Designing an antibody Fv against a lipocalin-family protein

The target is a lipocalin/cytosolic fatty-acid binding domain-containing protein from Neoheterodontei.

Target sequence: MKDLVGKWKLDWDRNDNFEEYLKAVGLNILFRKAGKAVVPTEVIEQVDDDTWSLYVTASVRHSHLKFRFGEEVHETTMDGRKCVSTFSVNDDGVLVQYQRSLNPSVPDTVITRKRSSSNLFIQEYEAVGTKVKSTRKFIRLES

Starting Fv and first template, with VH and VL each numbered sequentially: VH: EVQLVESGGGLVQPGGSLRLSCAASGLTSEIYFGSWVRQAPGKGLEWVSVFEGYRYTYNADSVKGRFTISRDNSKNTLYLQMNSLRAEDTAVYYCARPESGTIFGVWGQGTTVTVSS VL: DIQMTQSPSSLSASVGDRVTITCRASQSIGYFLNWYQQKPGKAPKLLIYAASYLQSGVPSRFSGSGSGTDFTLTISSLQPEDFAIYYCQEEGYSPNGFTFGPGTKVDIK

Here is the predicted structure of the unmutated complex.
């Protein structure tokens, strides 16, 4: 988990299958094209011993979550979905976010964040029950 | 709360042109998405044109090649340029902006276009 | 192109009645379906999005259901302010449009 602390920017060239993921979670063609074009920055911080912070910023939009492992956090996703997320860390140090959709017609999402090297983390989205996955690569920004 | 006000409607002869405007007020500082929907007298709703801020415009087949949606972010205004107008283009024209993941979420009051000789 | 149909085209009902309106798409649109209400001389108003999600400020007597090709709008107990025209609309599932249904008029019996 501490491996993910830092400021990270999406490597736009390595944004695999994201439009199909967005379709699976209910975004229309316009919103899919807009979401594909956005290059977010993610900031992961430890606030205290038990509390973590995830900032996601892209253009004029932003999202900020403070979370403790195993505790539910209500959120509105950058694309406007109302969800309840639970964060955990598996044995490999992978940050797992189970994002439960409050709309029963929209699949839940599992988001994983795994540091692949000192300067690269891999984010994987899965629309639960659909087999649709997207892989996104983030590059560490110099401090 | 976002409020939308259309203007630029009026009477025009077939073959003529009009430009509709949609001014927004509220917390909207940049137009990423916009749309126009029309309703002929006594008829249902018909989508006309939708716009995504980077490059994507989708036009209904009935208006392709004749209508162009555009924006001016410095004026927080969406436009519909209507050329080669026909009698069947007579309608109330509404602009709409997204809300709740839906392109036609917030609507203006409409502006009336009448195409008649 | 996706064709949208609605049934019935009109209906008459009394205050307190349960009203059901159906919408059908010519091909699957998943849950990419919205419902709108339009009163005479007014702009349409979004009621339901993503087939079943109630828009903020819409009374709980409205509900939506369905997926794929068949969708239903239900008003559990009709109120005087609910006499209007109701439209369904497919929400850009494919790149070929944002098509509205023809509408269902709900009138006083």
């Amino acid at each position: 988990m501490k491996d993910l602390v830092g400021k990270w920017k999406l490597d736009w060239d390595r944004n695999d299958n994201f439009e199909e993921y967005l379709k699976a979670v209910g975004l229309n063609i316009l919103f899919r094209k807009a979401g594909k074009a956005v290059v977010p920055t993610e900031v992961i911080e430890q606030v205290d011993d038990d509390t973590w912070s995830l900032y996601v910023t892209a253009s004029v939009r932003h999202s900020h979550l403070k979370f403790r492992f195993g505790e539910e956090v209500h959120e509105t996703t950058m694309d406007g979905r109302k969800c309840v997320s639970t964060f955990s860390v598996n044995d490999d140090g992978v940050l797992v976010q189970y994002q439960r959709s409050l709309n029963p017609s929209v699949p839940d999402t599992v988001i994983t964040r795994k540091r692949s090297s000192s300067n690269l983390f891999i984010q994987e989205y899965e629309a639960v029950g659909t087999k649709v996955k997207s892989t996104r690569k983030f590059i560490r920004l110099e401090s | 709360e976002v409020q939308l006000v259309e203007s630029g409607g009026g009477l025009v002869q077939p073959g003529g042109s009009l430009r509709l405007s949609c001014a927004a007020s509220g917390l909207t500082s940049e137009i990423y998405f916009g749309s126009w929907v029309r309703q002929a007298p006594g008829k249902g709703l018909e989508w006309v044109s939708v716009f995504e801020g980077y490059r994507y415009t989708y036009n209904a087949d009935s208006v392709k090649g004749r209508f162009t949606i555009s924006r001016d972010n410095s004026k927080n205004t969406l436009y519909l340029q209507m050329n080669s107008l026909r009698a069947e283009d007579t309608a109330v024209y509404y602009c709409a902006r997204p809300e709740s993941g839906t392109i036609f979420g917030v609507w203006g009051q409409g502006t009336t276009v009448t195409v008649s000789s | 192109d996706i064709q949208m149909t609605q049934s019935p085209s009109s209906l008459s009902a009394s205050v307190g009645d349960r009203v059901t309106i159906t919408c059908r798409a010519s091909q699957s649109i998943g849950y990419f379906l919205n419902w709108y209400q339009q009163k005479p001389g007014k702009a349409p108003k979004l009621l339901i999005y993503a087939a079943s999600y109630l828009q903020s400020g819409v009374p709980s007597r409205f509900s939506g259901s369905g997926s794929g090709t068949d969708f239903t709008l239900t008003i559990s107990s009709l109120q005087p302010e609910d006499f209007a025209i109701y439209y369904c609309q497919e929400e850009g599932y494919s790149p070929n449009g944002f098509t509205f249904g023809p509408g269902t008029k709900v009138d006083i019996k």

All structures and binding effects here are predicted by computation, not measured.

1. VL F32 rests against target G26, L27 and N28. Can you tell whether VL F32G improves or worsens predicted binding? Result: It worsens it greatly. No reliable bound structure emerges, probably because glycine leaves a gap where the ring covered this target loop.

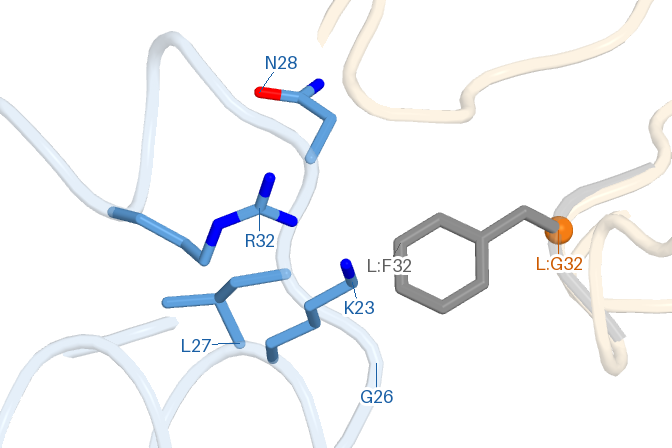
VL F32G overlaid on the template's pose near target K23, G26, L27, N28 and R32, with the old side chain gray, the new residue orange and the target blue. Dashes in these pictures mark polar contacts in a single prediction; a bond that most other predictions lack is treated as absent in the text.

2. VH Y56 lies against target K33. What happens to predicted affinity with VH Y56N? Result: It falls sharply. The mutant's placement is uncertain; asparagine may be too short and polar to replace a ring lying along the lysine's hydrocarbon stem.

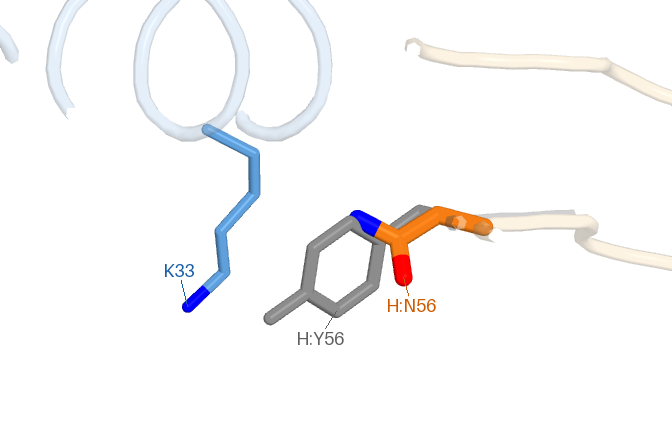
VH Y56N overlaid on the template's pose, beside target K33.

3. VH E52 contacts target L30 and A34. Is VH E52D a neutral change for predicted binding? Result: No, it is beneficial, and this mutant becomes the template. VH D52 keeps both contacts, while VH Y56 gains target A34 and VH I103 loses its packing against target L30. The shorter acid may fit more easily beside this nonpolar helix face.

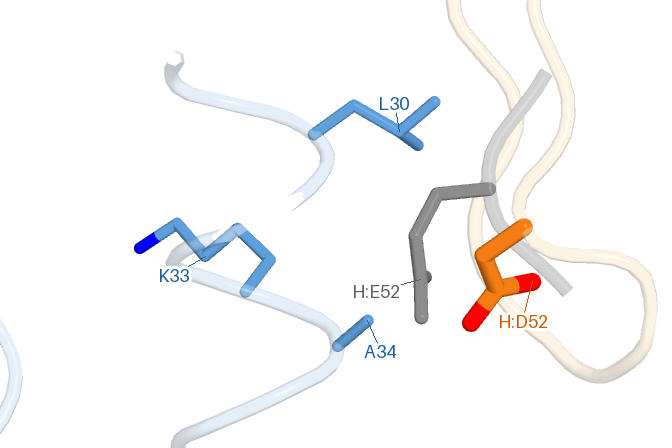
VH E52D with target L30, K33 and A34.

4. VL Y93 touches target K23 and hydrogen-bonds through its backbone to target R32; VL P95 only grazes target I29. Does VL Y93P + VL P95Q improve or worsen modelled binding? Result: It worsens it severely, leaving no dependable complex. Adding one proline and removing another could reshape CDR-L3, though neither change is tested alone.

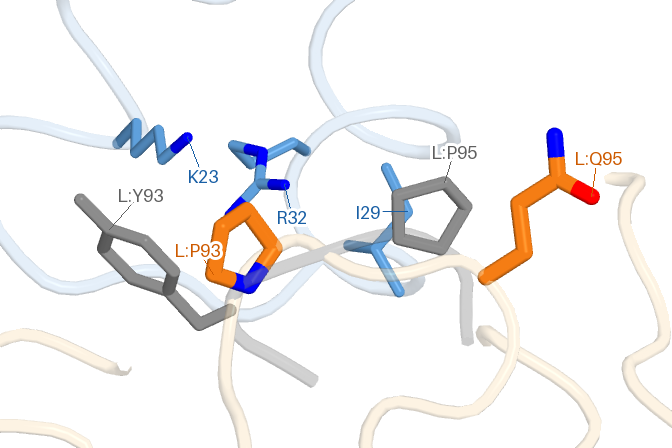
VL Y93P + VL P95Q overlaid on the template's pose, with target K23, I29 and R32.

5. VH V50 meets target L30, and VL G92 shares a backbone-to-backbone hydrogen bond with target I29. How does predicted affinity respond to VH V50P + VL G92P? Result: It drops steeply, and the contacts cannot be assigned. Either proline might distort the backbone facing these target residues.

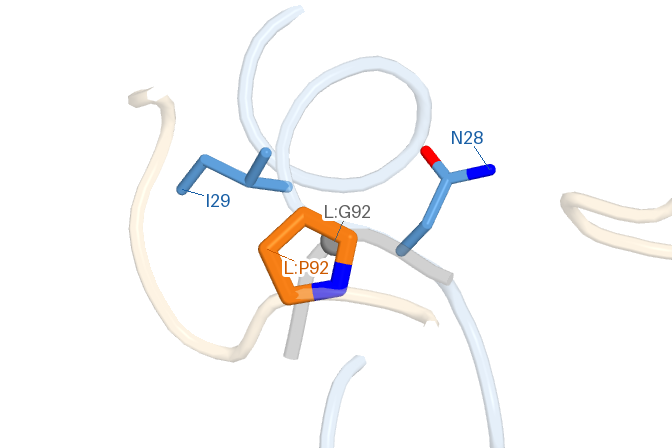
VL G92P overlaid on the template's pose, with target N28 and I29.

6. VL A50 brushes target S105, while VL Y53 lies against target P104 and S105 and hydrogen-bonds to the latter's backbone. Is VL A50S + VL Y53S expected to be neutral for binding? Result: No, it is strongly beneficial, and the pair joins VH E52D in the template. Both serines hydrogen-bond to target N103 and S105, with VL S50 reaching S105 through its own backbone. VL F32 also gains contact with target K23. Small hydroxyl side chains seem to suit this polar loop, but the credit cannot be divided between them.

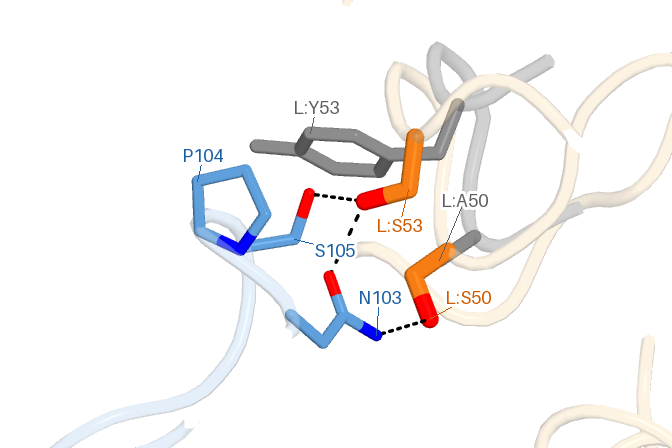
VL A50S + VL Y53S with target N103, P104 and S105.

7. VL F32 now covers target K23, G26, L27 and N28. Can you tell whether VL F32W improves or worsens computed binding? Result: It worsens it greatly, with no convincing docking. Since glycine also does badly, the site probably needs a side chain near phenylalanine's size.

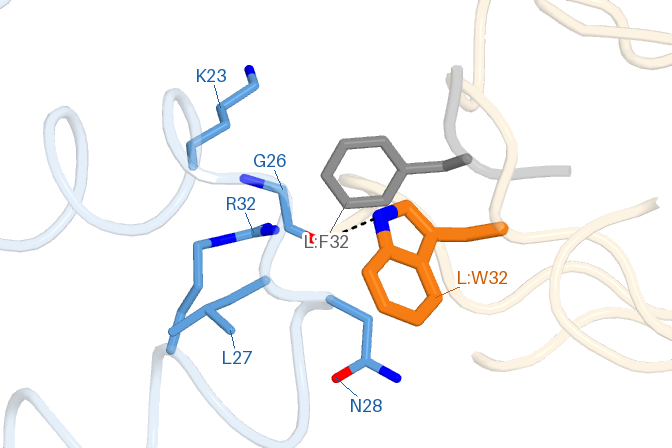
VL F32W with target K23, G26, L27, N28 and R32.

8. VH Y58 sits against target I29 and L30, and VH I103 lightly contacts target N28, L30 and F31. What does VH Y58K + VH I103E do to predicted affinity? Result: It falls a long way. The binding geometry is unresolved; placing charges beside a hydrophobic patch is a plausible cause, and either change could be responsible.

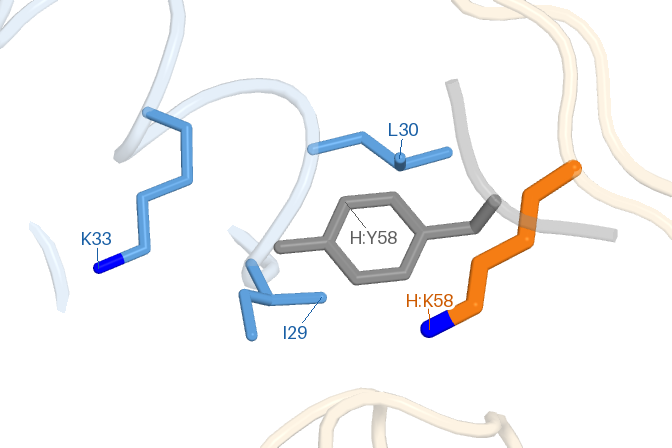
VH Y58K with target I29, L30 and K33.

9. VL Y93 leans on target K23, its backbone bonded to target R32. Is VL Y93E neutral as far as predicted binding goes? Result: No, it is highly detrimental, and no trustworthy complex is found. Although an acid might seem to suit two basic neighbours, the tyrosine's packing apparently matters more.

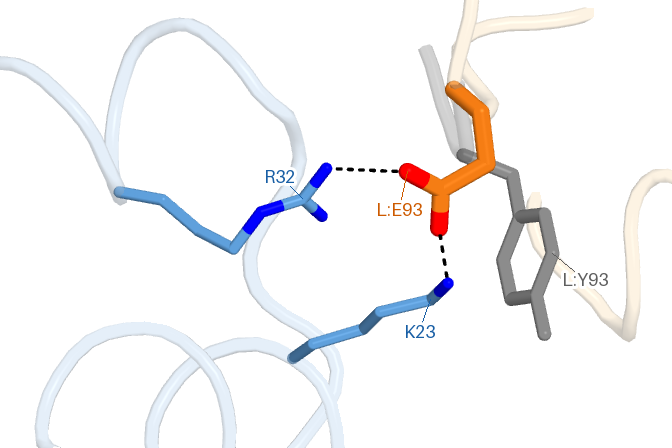
VL Y93E with target K23 and R32.

10. VL Y31 hydrogen-bonds to the backbone of target A24 and G26 and contacts target G26 and V106; VL S52 hydrogen-bonds to target S105. Does VL Y31Q + VL S52D improve or worsen predicted binding? Result: It worsens it heavily, leaving the interface undefined. Glutamine may fail to bridge the two target segments, or aspartate may upset the serine hydrogen bonds.

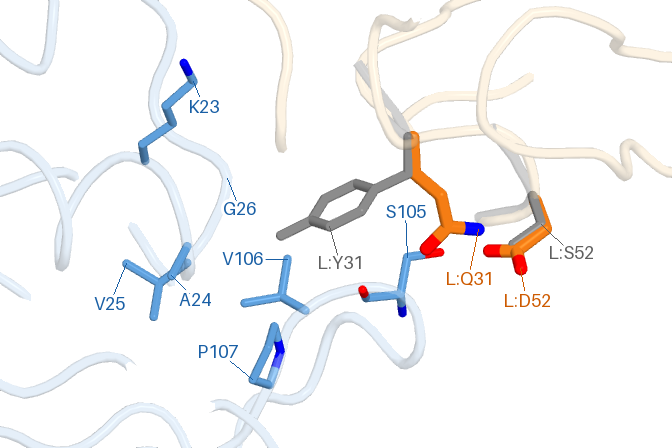
VL Y31Q + VL S52D overlaid on the template's pose, with target K23 to G26 and S105 to P107.

11. VL F98 presses against target N28 and I29. How does predicted affinity shift with VL F98L? Result: It falls sharply, and the Fv cannot be placed reliably. Leucine is still hydrophobic, which suggests that the ring's size or flat shape matters.

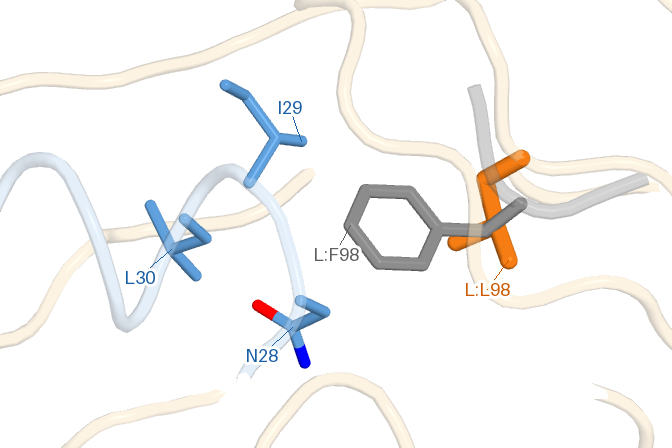
VL F98L overlaid on the template's pose, with target N28, I29 and L30.

12. The template retains VL F98 against target N28 and I29. Is VL F98W neutral for modelled binding? Result: No, it is very detrimental, again without a clear bound structure. With both a smaller and a larger hydrophobic residue disfavored, phenylalanine appears to fit this space closely.

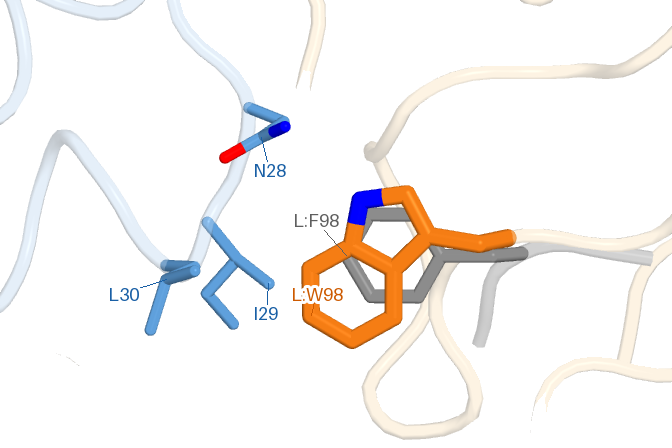
VL F98W with target N28, I29 and L30.

13. VH Y58 contacts target I29 and L30, while VL Y93 engages target K23 and R32. Can you tell whether VH Y58A + VL Y93P improves or worsens predicted binding? Result: It worsens it greatly, and no contacts can be trusted. Losing either ring could explain this. Every mutant altering these tyrosines fares poorly, but VH Y58 is never changed alone.

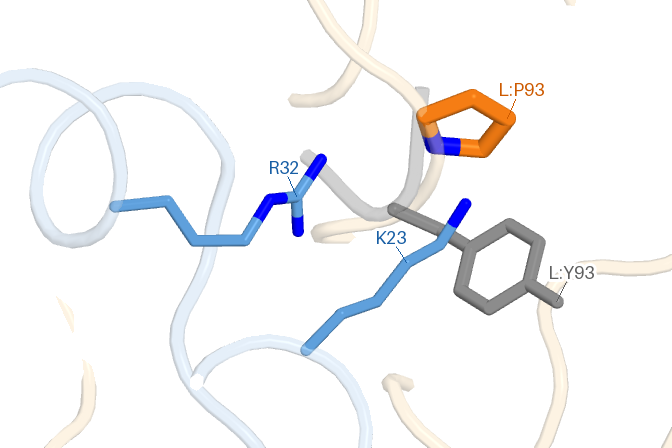
VL Y93P overlaid on the template's pose, with target K23 and R32.

14. VH Y54 only skims target R61. What happens to predicted affinity with VH Y54L? Result: It holds about steady, and the template keeps tyrosine. The leucine makes no consistent target contact, so this position probably contributes little.

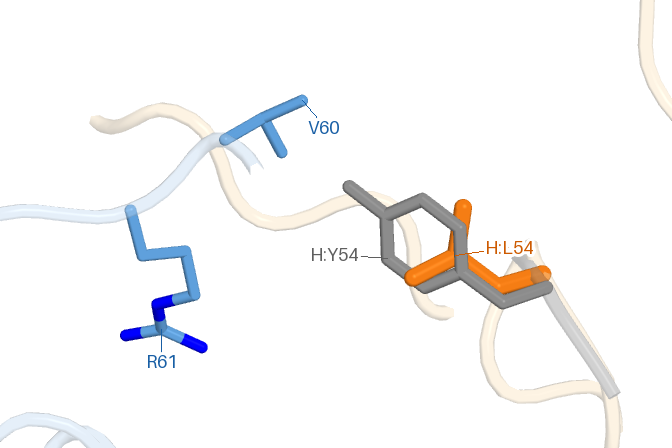
VH Y54L with target V60 and R61.

15. VH P98 nestles against target F31. Is VH P98V neutral for computed binding? Result: No, it is strongly detrimental, and the bound arrangement becomes uncertain. Valine is similarly small and nonpolar, so proline's ring shape or its restraint on CDR-H3 may be what counts.

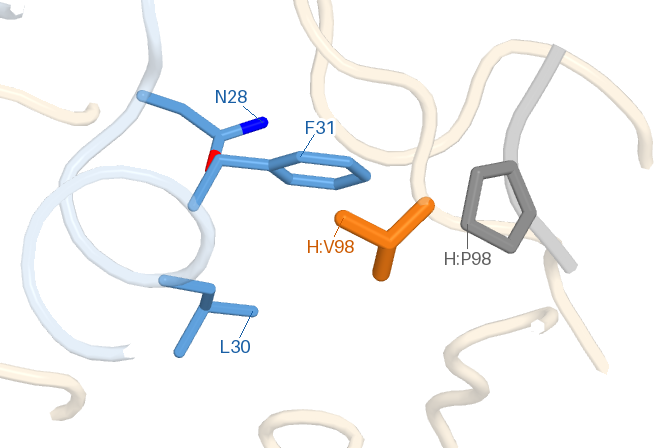
VH P98V with target N28, L30 and F31.

16. VH Y32 touches target V60, and VH I103 just reaches target N28, L30 and F31. Does VH Y32F + VH I103E improve or worsen predicted binding? Result: It worsens it severely, with no dependable structure. Both mutants carrying VH I103E do badly, hinting that charge is unwelcome there, although the lost tyrosine hydroxyl cannot be excluded as a cause.

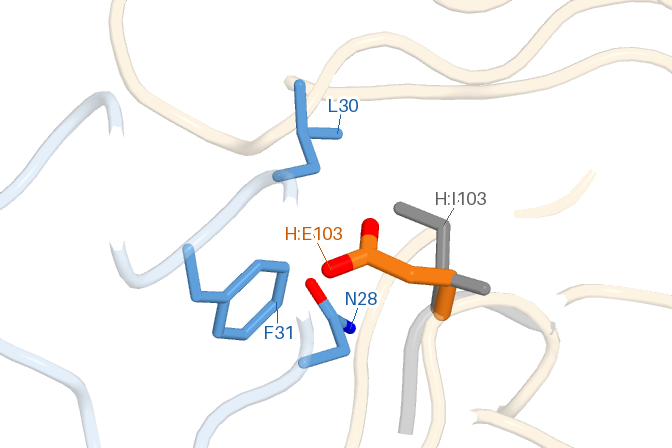
VH I103E overlaid on the template's pose, with target N28, L30 and F31.

The best design is mutant 6, carrying VH E52D + VL A50S + VL Y53S. It is predicted to bind far better than the starting Fv, and its interface is modelled with confidence.

Final sequence: VH: EVQLVESGGGLVQPGGSLRLSCAASGLTSEIYFGSWVRQAPGKGLEWVSVFDGYRYTYNADSVKGRFTISRDNSKNTLYLQMNSLRAEDTAVYYCARPESGTIFGVWGQGTTVTVSS VL: DIQMTQSPSSLSASVGDRVTITCRASQSIGYFLNWYQQKPGKAPKLLIYSASSLQSGVPSRFSGSGSGTDFTLTISSLQPEDFAIYYCQEEGYSPNGFTFGPGTKVDIK

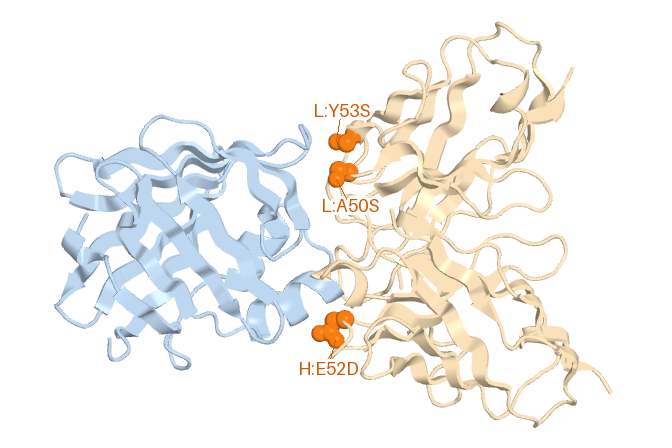
The final complex, with the target pale blue, the Fv pale orange and the side chains that differ from the start as orange spheres.

The predictions favor a largely aromatic and nonpolar surface against the target stretch from K23 to A37. Single changes give the clearest support for phenylalanine at VL 32 and VL 98, tyrosine at VL 93 and VH 56, and proline at VH 98, with aspartate preferred over glutamate at VH 52. VH F33, V50 and Y58 add packing around target L30, while VL Y31, E91 and G92 supply hydrogen bonds, though none of these is tested alone.

At the target loop bearing N103 and S105, the predictions favor small hydrogen-bonding side chains: serines at VL 50 and VL 53 together, beside the existing VL S52. They argue against shrinking or enlarging the two VL phenylalanines and against swapping the key tyrosines for smaller polar residues. On the weaker evidence of paired changes, they also discourage new prolines at the interface and new charges beside target I29, L30 and F31.